The surface we are looking at is a helix, the loop that follows it and a neighboring strand, where charged side chains sit beside small polar and hydrophobic ones. It belongs to a stress-response A/B barrel domain-containing protein from Actinomycetota, and the binder covering it is a nanobody.

Here is the target: MTLPMMRPMIRHHVITTLNDDAKHMGPAIQDALLEWVAGVPECLSFEIGLDLDLADNTGDLAIVAQFDSVEDYRVYATDERHLEIISTMIAPNASSIARSQINL

And here is the starting nanobody: QLQLVESGGGLVQAGGSMRLSCAASGTISDYTVGWHRQAPGKQRELVARIGDDIKVYDDSVKGRFTISRDNTKNTVYLQMNSLKVEDTAVYYCAALRIIDWDTGDSEEYWGQGTQVTVSS

Co-folded model of the target and the binder:
């Protein structure tokens, strides 16, 4: 048995804080992103959840996504449907969008 | 700068229909466009928003209102059916374009509003 060749993997984290009058939009955003990302093979894993309100200073939505390469991340990040979901559902309703991306 | 002009508002009886138009002074195709409303003593709220294919509606208007756009005329429409007294408000058109996808910086333009009054 041979181990697979190790290569850089990217984990992309997003925390979105919604405006006070838009927090109810969380489930709709979650559903739209899950439906869309199911058709994106470059995205190896995608998890999204609504904040549990267990601590102070938490956002409203958390996303963790993984990719094999920067190129695959770029395909995900610039996908036309992804950008439409952001511009129509997320950005107009968000007070902040924080991102962090790491090698694994 | 993009200028937005709403038209089509006025007085209508409950159960009636009305169509609002939002005409833009320039190309609208790169913008997400929405209708918002503000009733007396209430905060301004989203009514509907349209991107390329995605349409978003407030729960209070689903099934009664339809947003649409005609990019060749740089115009966005709001068809309002089965109007209720609770729909009485000033309706505003707003256009949003994201300038920097990494930061979320955006341009946002608003019209001056058009009054819709629904009488019982």
């Amino acid at each position: 048995m041979t181990l697979p060749m190790m290569r850089p993997m990217i984990r992309h984290h997003v925390i979105t804080t919604l405006n006070d009058d838009a927090k109810h939009m969380g489930p709709a955003i979650q559903d739209a992103l899950l439906e869309w990302v199911a058709g994106v093979p470059e995205c190896l894993s995608f998890e999204i959840g609504l904040d549990l309100d267990l601590a102070d200073n938490t956002g409203d939505l958390a996303i963790v996504a993984q990719f094999d390469s920067v190129e695959d991340y770029r395909v995900y990040a610039t996908d036309e449907r992804h950008l439409e979901i952001i511009s129509t559902m997320i950005a107009p309703n968000a007070s902040s969008i924080a991102r962090s991306q790491i090698n694994l | 700068q993009l200028q937005l002009v709403e038209s089509g508002g006025g007085l209508v009886q409950a159960g009636g229909s009305m169509r609002l138009s939002c005409a833009a002074s320039g190309t609208i195709s790169d913008y997400t466009v929405g209708w918002h409303r503000q009733a007396p003593g209430k905060q301004r709220e989203l009514v509907a928003r349209i991107g390329d294919d995605i349409k978003v509606y407030d729960d209070s208007v689903k099934g009664r209102f339809t947003i649409s756009r005609d990019n060749t005329k740089n115009t966005v429409y709001l068809q309002m059916n089965s109007l209720k007294v609770e729909d009485t408000a000033v309706y505003y058109c707003a256009a949003l374009r994201i300038i920097d996808w990494d930061t979320g910086d955006s341009e946002e333009y608003w019209g001056q509003g058009t009054q819709v009054t629904v009488s019982s």

Residues are numbered sequentially along each chain, without an antibody numbering scheme. All the structures and binding outcomes you will meet were computed, and none was measured.

At the start, the nanobody's CDR1 and CDR2 lay against the target helix, and CDR3 reached across to the strand. Each new design was made from the best one so far, the working design, and compared with it.

## Arginine at 51

We begin in CDR2 with G51->R, which was strongly disfavored by the calculation. The glycine had only grazed target E84 and T88, and with arginine there, the nanobody could not be placed reliably. Glycine has no side chain, so the likely explanation is that there was little room for one this close to the helix.

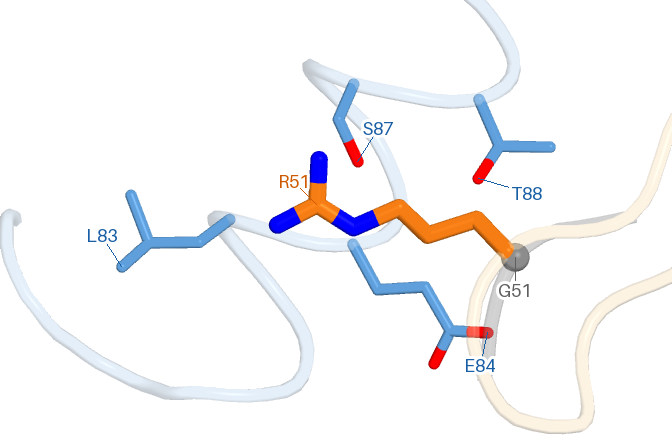
G51->R laid onto the earlier design's pose, with the old residue in gray, the new one in orange and target L83, E84, S87 and T88 in blue. Each close-up shows one of several predicted models, with close polar atoms joined by dashes; the text goes by what most predictions agree on, which may be fewer bonds.

## Arginine at 101

The design carrying W101->R, in CDR3, was predicted to bind worse. The tryptophan had rested on target L83 and I86, with a backbone hydrogen bond to target R99. The mutant gave no dependable pose, but we can infer that a charged group was a poor substitute for a broad ring on two hydrophobic side chains.

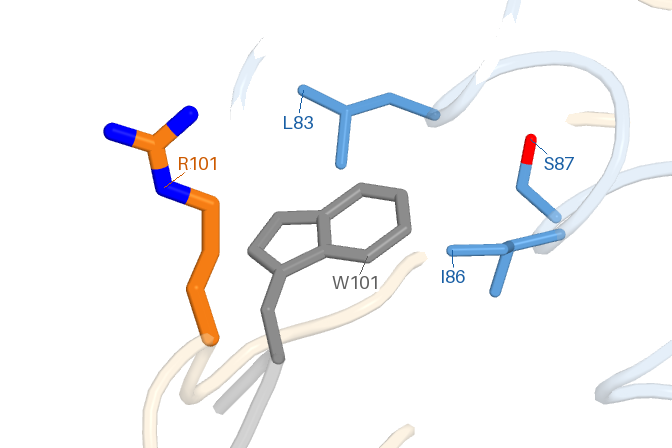
W101->R beside target L83, I86 and S87.

## Asparagine at 51

For G51->N, the predicted effect was large and negative. Glycine's light touch on target E84 and T88 gave way to an uncertain binding arrangement. Asparagine is neutral and much shorter than arginine, so charge seems a less likely cause than crowding, or a backbone shape that needs glycine.

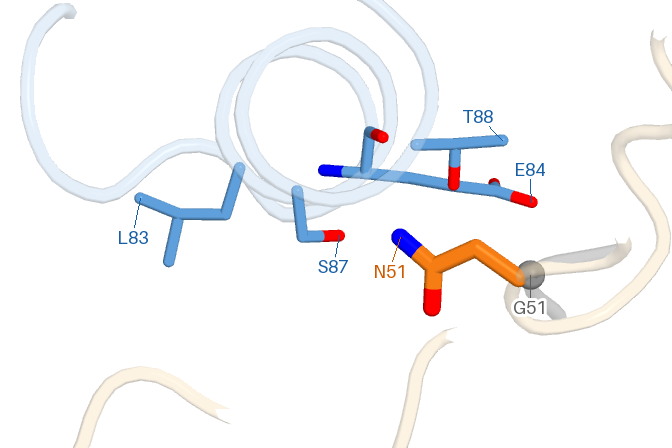
G51->N overlaid on the earlier design's pose, with target L83, E84, S87 and T88.

## Lysine at 52, glutamate at 53

Two CDR2 mutations came together, D52->K and D53->E, and the pair was predicted to be beneficial. Both aspartates had sat near target E84, negative beside negative. Now K52 formed a salt bridge with target E80, E53 formed one with target R81, and both backbone hydrogen bonds to E84 survived. Better charge matching probably explains the gain, though we cannot divide the credit. This became the working design.

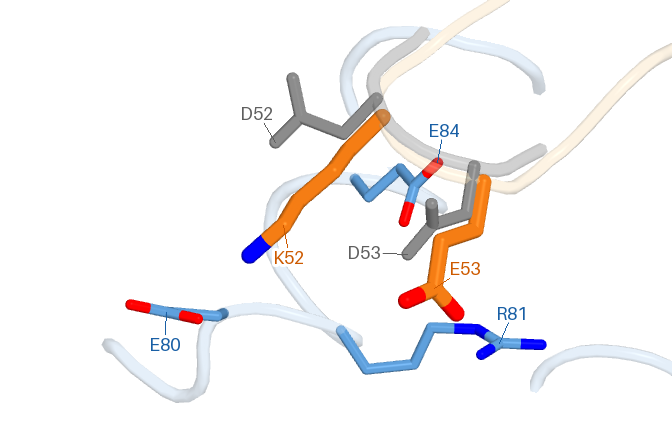
D52->K and D53->E with target E80, R81 and E84.

## Leucine at 54

Next door, I54->L was predicted to be neutral. Isoleucine had nestled among target R81, E84, I85, T88 and M89. Leucine kept all of that packing except R81, along with the backbone hydrogen bond to E84. Apparently either hydrophobic shape could fill the site, and the working design kept isoleucine.

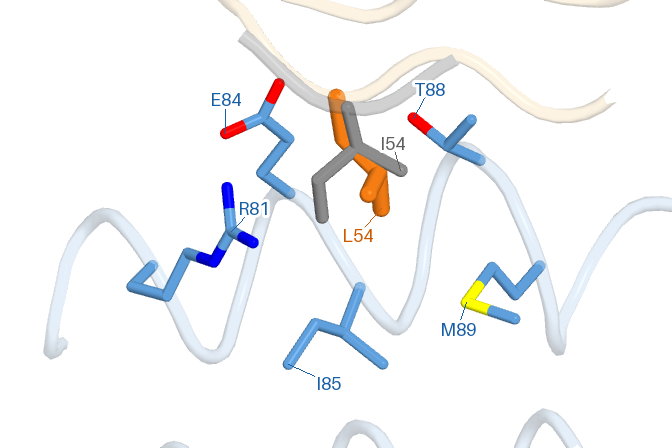
I54->L among target R81, E84, I85, T88 and M89.

## Aspartate at 32

Over in CDR1, T32->D was predicted to be strongly deleterious. The threonine had both packed against and hydrogen-bonded to target S87 and T88, whereas the mutant had no trustworthy pose. Aspartate lacks threonine's methyl group and hydroxyl donor, and its charge would presumably be costly to bury here.

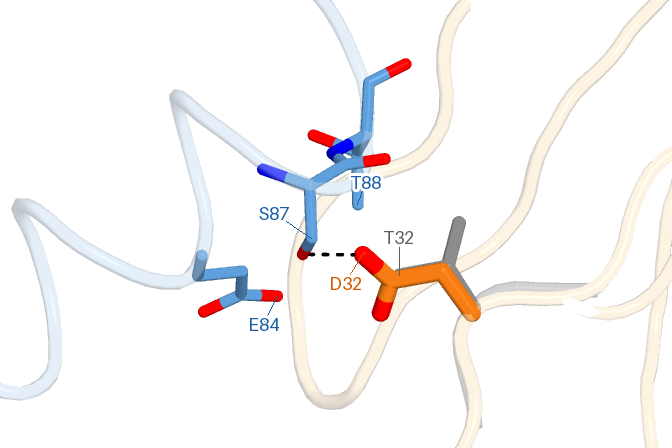
T32->D near target E84, S87 and T88.

## Glutamine at 54

With I54->Q, the nanobody was predicted to bind far worse. Isoleucine's packing partners had included the hydrophobic target residues I85 and M89, and with glutamine the model could not settle on a complex. Set beside the tolerated leucine, this suggests that the site needed a nonpolar side chain more than one exact shape.

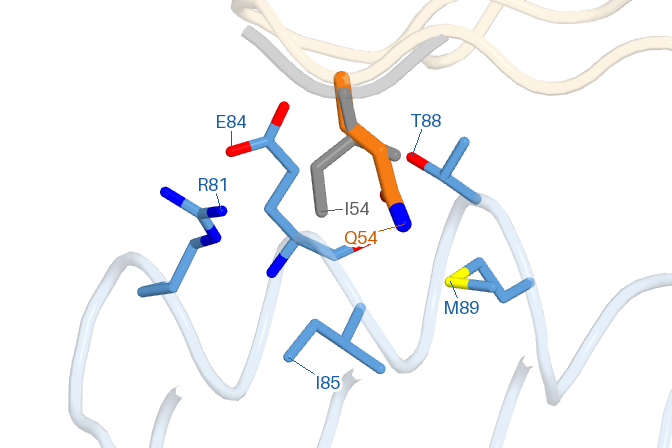
I54->Q superimposed on the earlier design's pose, with target R81, E84, I85, T88 and M89.

## Leucine at 104

The CDR3 mutation G104->L was strongly favored by the calculation. Glycine had made no consistent contact with the target, while leucine reached I97 on the target strand. The natural reading is that it buried hydrophobic surface that had gone unused. L104 joined K52 and E53 in the working design.

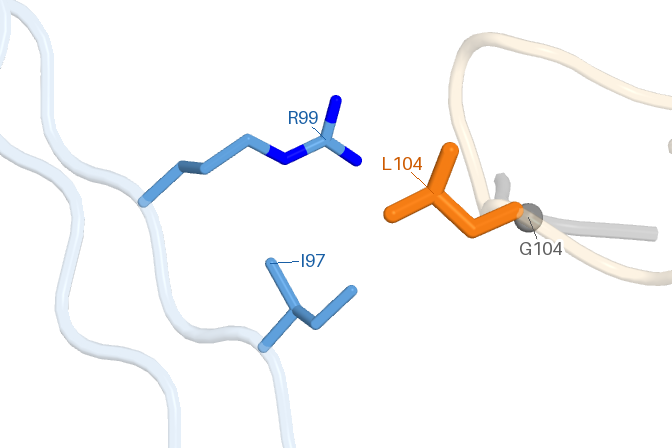
G104->L beside target I97 and R99.

## Isoleucine at 104

At the same position, L104->I had a negative predicted effect. Leucine had leaned on target I97, and isoleucine touched both I97 and R99, so the contacts alone do not explain the loss. Branching closer to the backbone may have suited the loop less well. Leucine stayed.

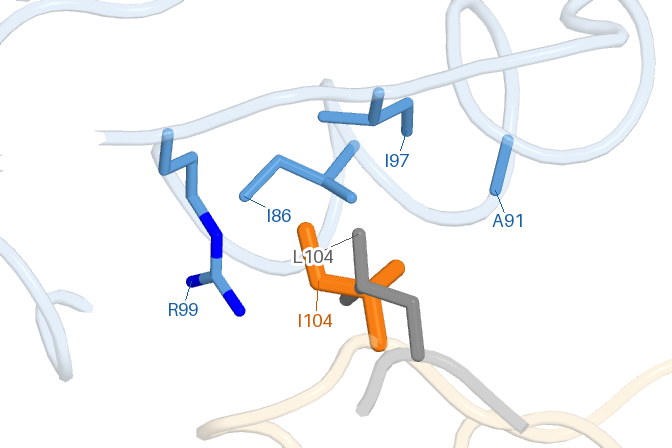
L104->I with target I86, A91, I97 and R99.

## Tryptophan at 103

One residue back, T103->W left predicted binding about the same. Threonine had just brushed target R99, and tryptophan found no stable partner. Elsewhere, binder L96 gained packing on target S87 and P92, and binder I98 on target I86, while binder W101 lost target L83 and binder L104 lost target I97. Those shifts may have cancelled out, and the mutation was not kept.

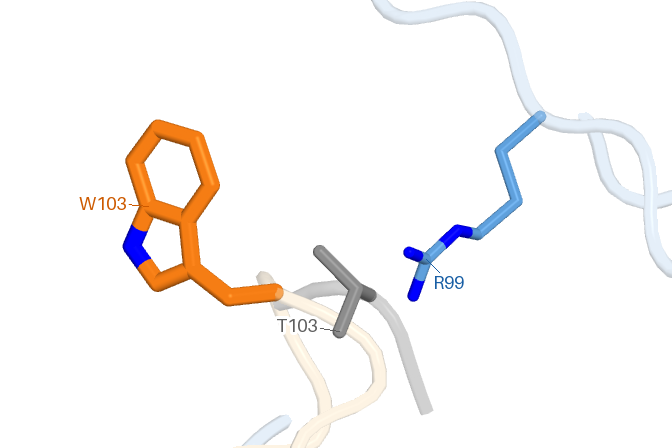
T103->W shown with target R99.

## Isoleucine at 49, arginine at 54

The CDR2 pair R49->I and I54->R was heavily disfavored by the calculation. R49 had hydrogen-bonded to the backbone of target T88 and lain against T88 and P92, while I54 had filled its site on the helix. No reliable pose emerged. One mutation removed a hydrogen-bond donor and the other put charge in a largely hydrophobic place, so either or both could have been responsible.

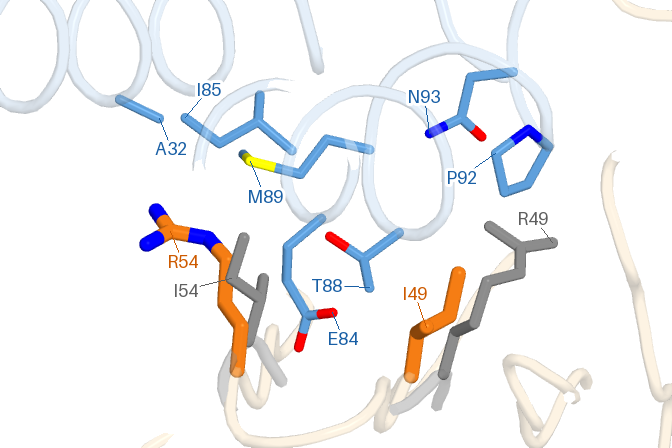
R49->I and I54->R with target residues including E84, I85, T88, M89 and P92.

## Valine at 98

Back in CDR3, the design with I98->V was predicted to bind better. Valine packed against target S87, just as isoleucine had. The new contacts appeared elsewhere: binder L96, W101 and D102 gained packing on target P92, S87 and R99, respectively. Trimming one carbon may have let the loop settle more closely. V98 was carried into the working design.

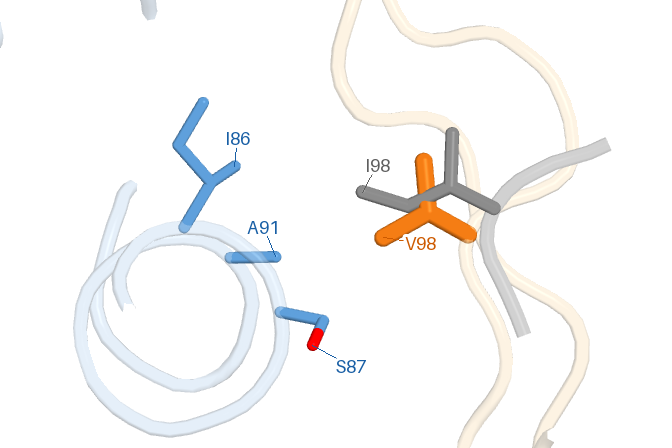
I98->V near target I86, S87 and A91.

## Tyrosine at 50, leucine at 51

Together, I50->Y and G51->L in CDR2 were predicted to be highly deleterious. Position 50 only skimmed target T88 before and after. L51 did pack against target E84, but binder T32 lost its hydrogen bond to target T88, and binder I54 lost its hold on target T88 and M89. A side chain at 51 wedging the surfaces apart would fit the arginine and asparagine results, although the tyrosine may have contributed.

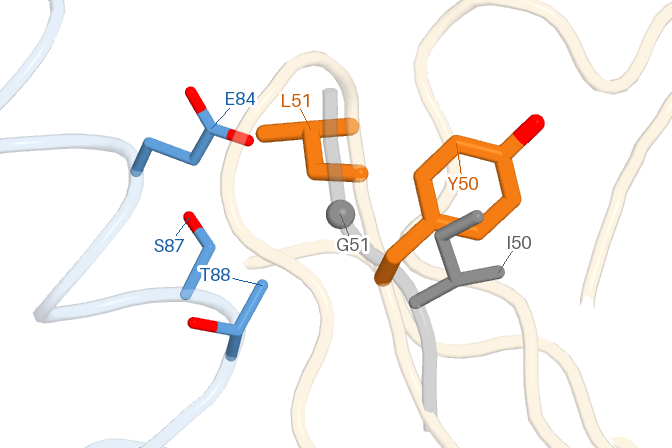
I50->Y and G51->L beside target E84, S87 and T88.

## Lysine at 53, tryptophan at 104

Combining E53->K with L104->W had a large negative predicted effect. In the working design, E53 retained only its backbone hydrogen bond to target E84, while L104 now sat against target I86, A91 and I97. The double mutant could not be positioned with confidence. Tryptophan may have been too bulky, or lysine unwelcome near target R81, and this design could not separate the two.

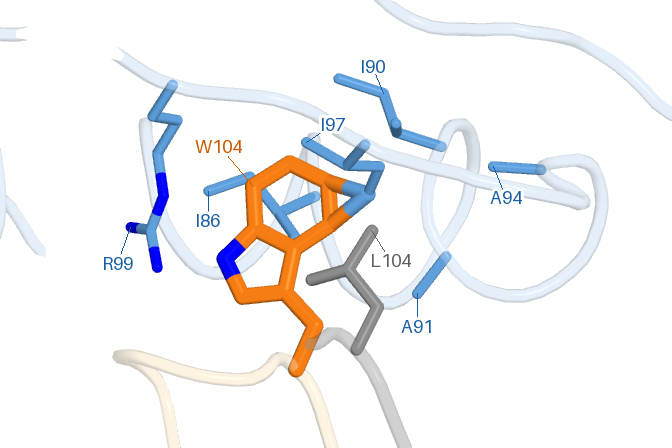
L104->W among target I86, I90, A91, A94, I97 and R99.

## Histidine at 49

The single mutation R49->H was disfavored by the calculation. Histidine preserved the hydrogen bond to the backbone of target T88 and the contact with target P92, but no longer packed against T88. That suggests arginine's long side chain mattered for the surface it covered as well as for its polar tip.

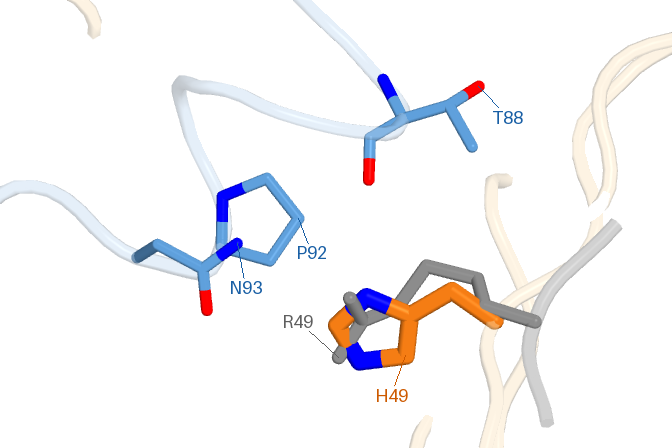
R49->H with target T88, P92 and N93.

## Asparagine at 102

In CDR3, D102->N was predicted to be neutral. Aspartate had formed a salt bridge with target R99. Asparagine replaced it with a hydrogen bond and kept both the packing and the backbone hydrogen bond, so a polar partner seemed sufficient even without the charge. The working design retained aspartate.

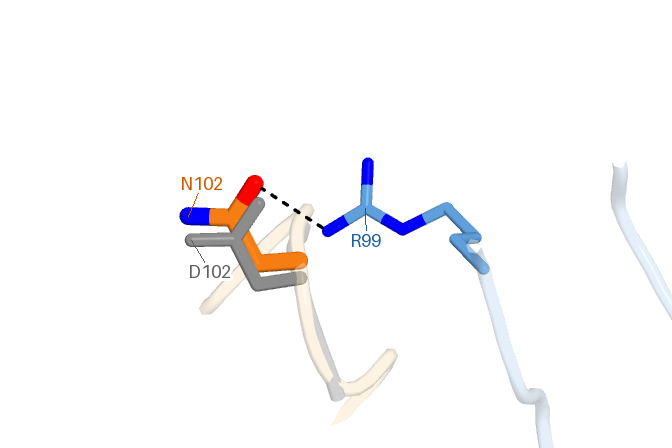
D102->N beside target R99.

## The best design and what this target wants

The best design overall carried D52->K, D53->E, I98->V and G104->L. It was predicted to bind far better than the start, and its interface was modelled with confidence.

Here is its sequence: QLQLVESGGGLVQAGGSMRLSCAASGTISDYTVGWHRQAPGKQRELVARIGKEIKVYDDSVKGRFTISRDNTKNTVYLQMNSLKVEDTAVYYCAALRVIDWDTLDSEEYWGQGTQVTVSS

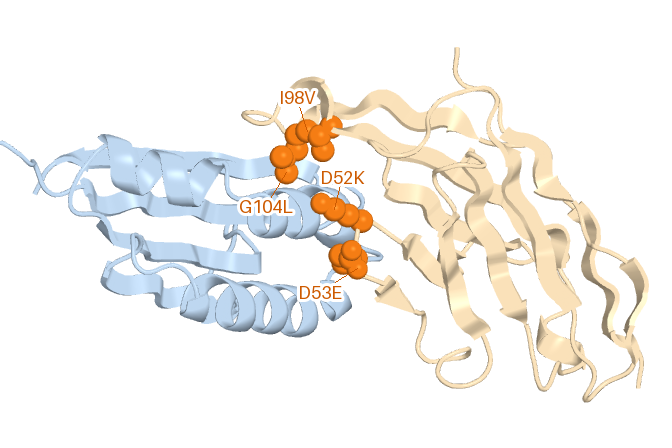
The whole final complex, with the target in pale blue, the binder in pale orange and side chains that differ from the start as orange spheres.

So what should you take away? Along the target helix, the predictions favor a binder with threonine at 32 to hydrogen-bond to target S87 and T88, arginine at 49 to cover target T88 and P92, and isoleucine or leucine at 54 against target I85 and M89. Near target E80 and E84, they prefer the binder pair K52 and E53 to two aspartates.

In CDR3, they favor a compact valine at 98, tryptophan at 101 over target L83 and I86, and aspartate or asparagine at 102 facing target R99. At 104, they favor leucine over glycine or isoleucine, lying against target I86, A91 and I97. Extra bulk at 103 brought no predicted gain.

And they argue against replacing the binder's glycine at 51, putting aspartate at 32, shortening the arginine at 49, or bringing polar or charged side chains into the hydrophobic contacts at 54 and 101.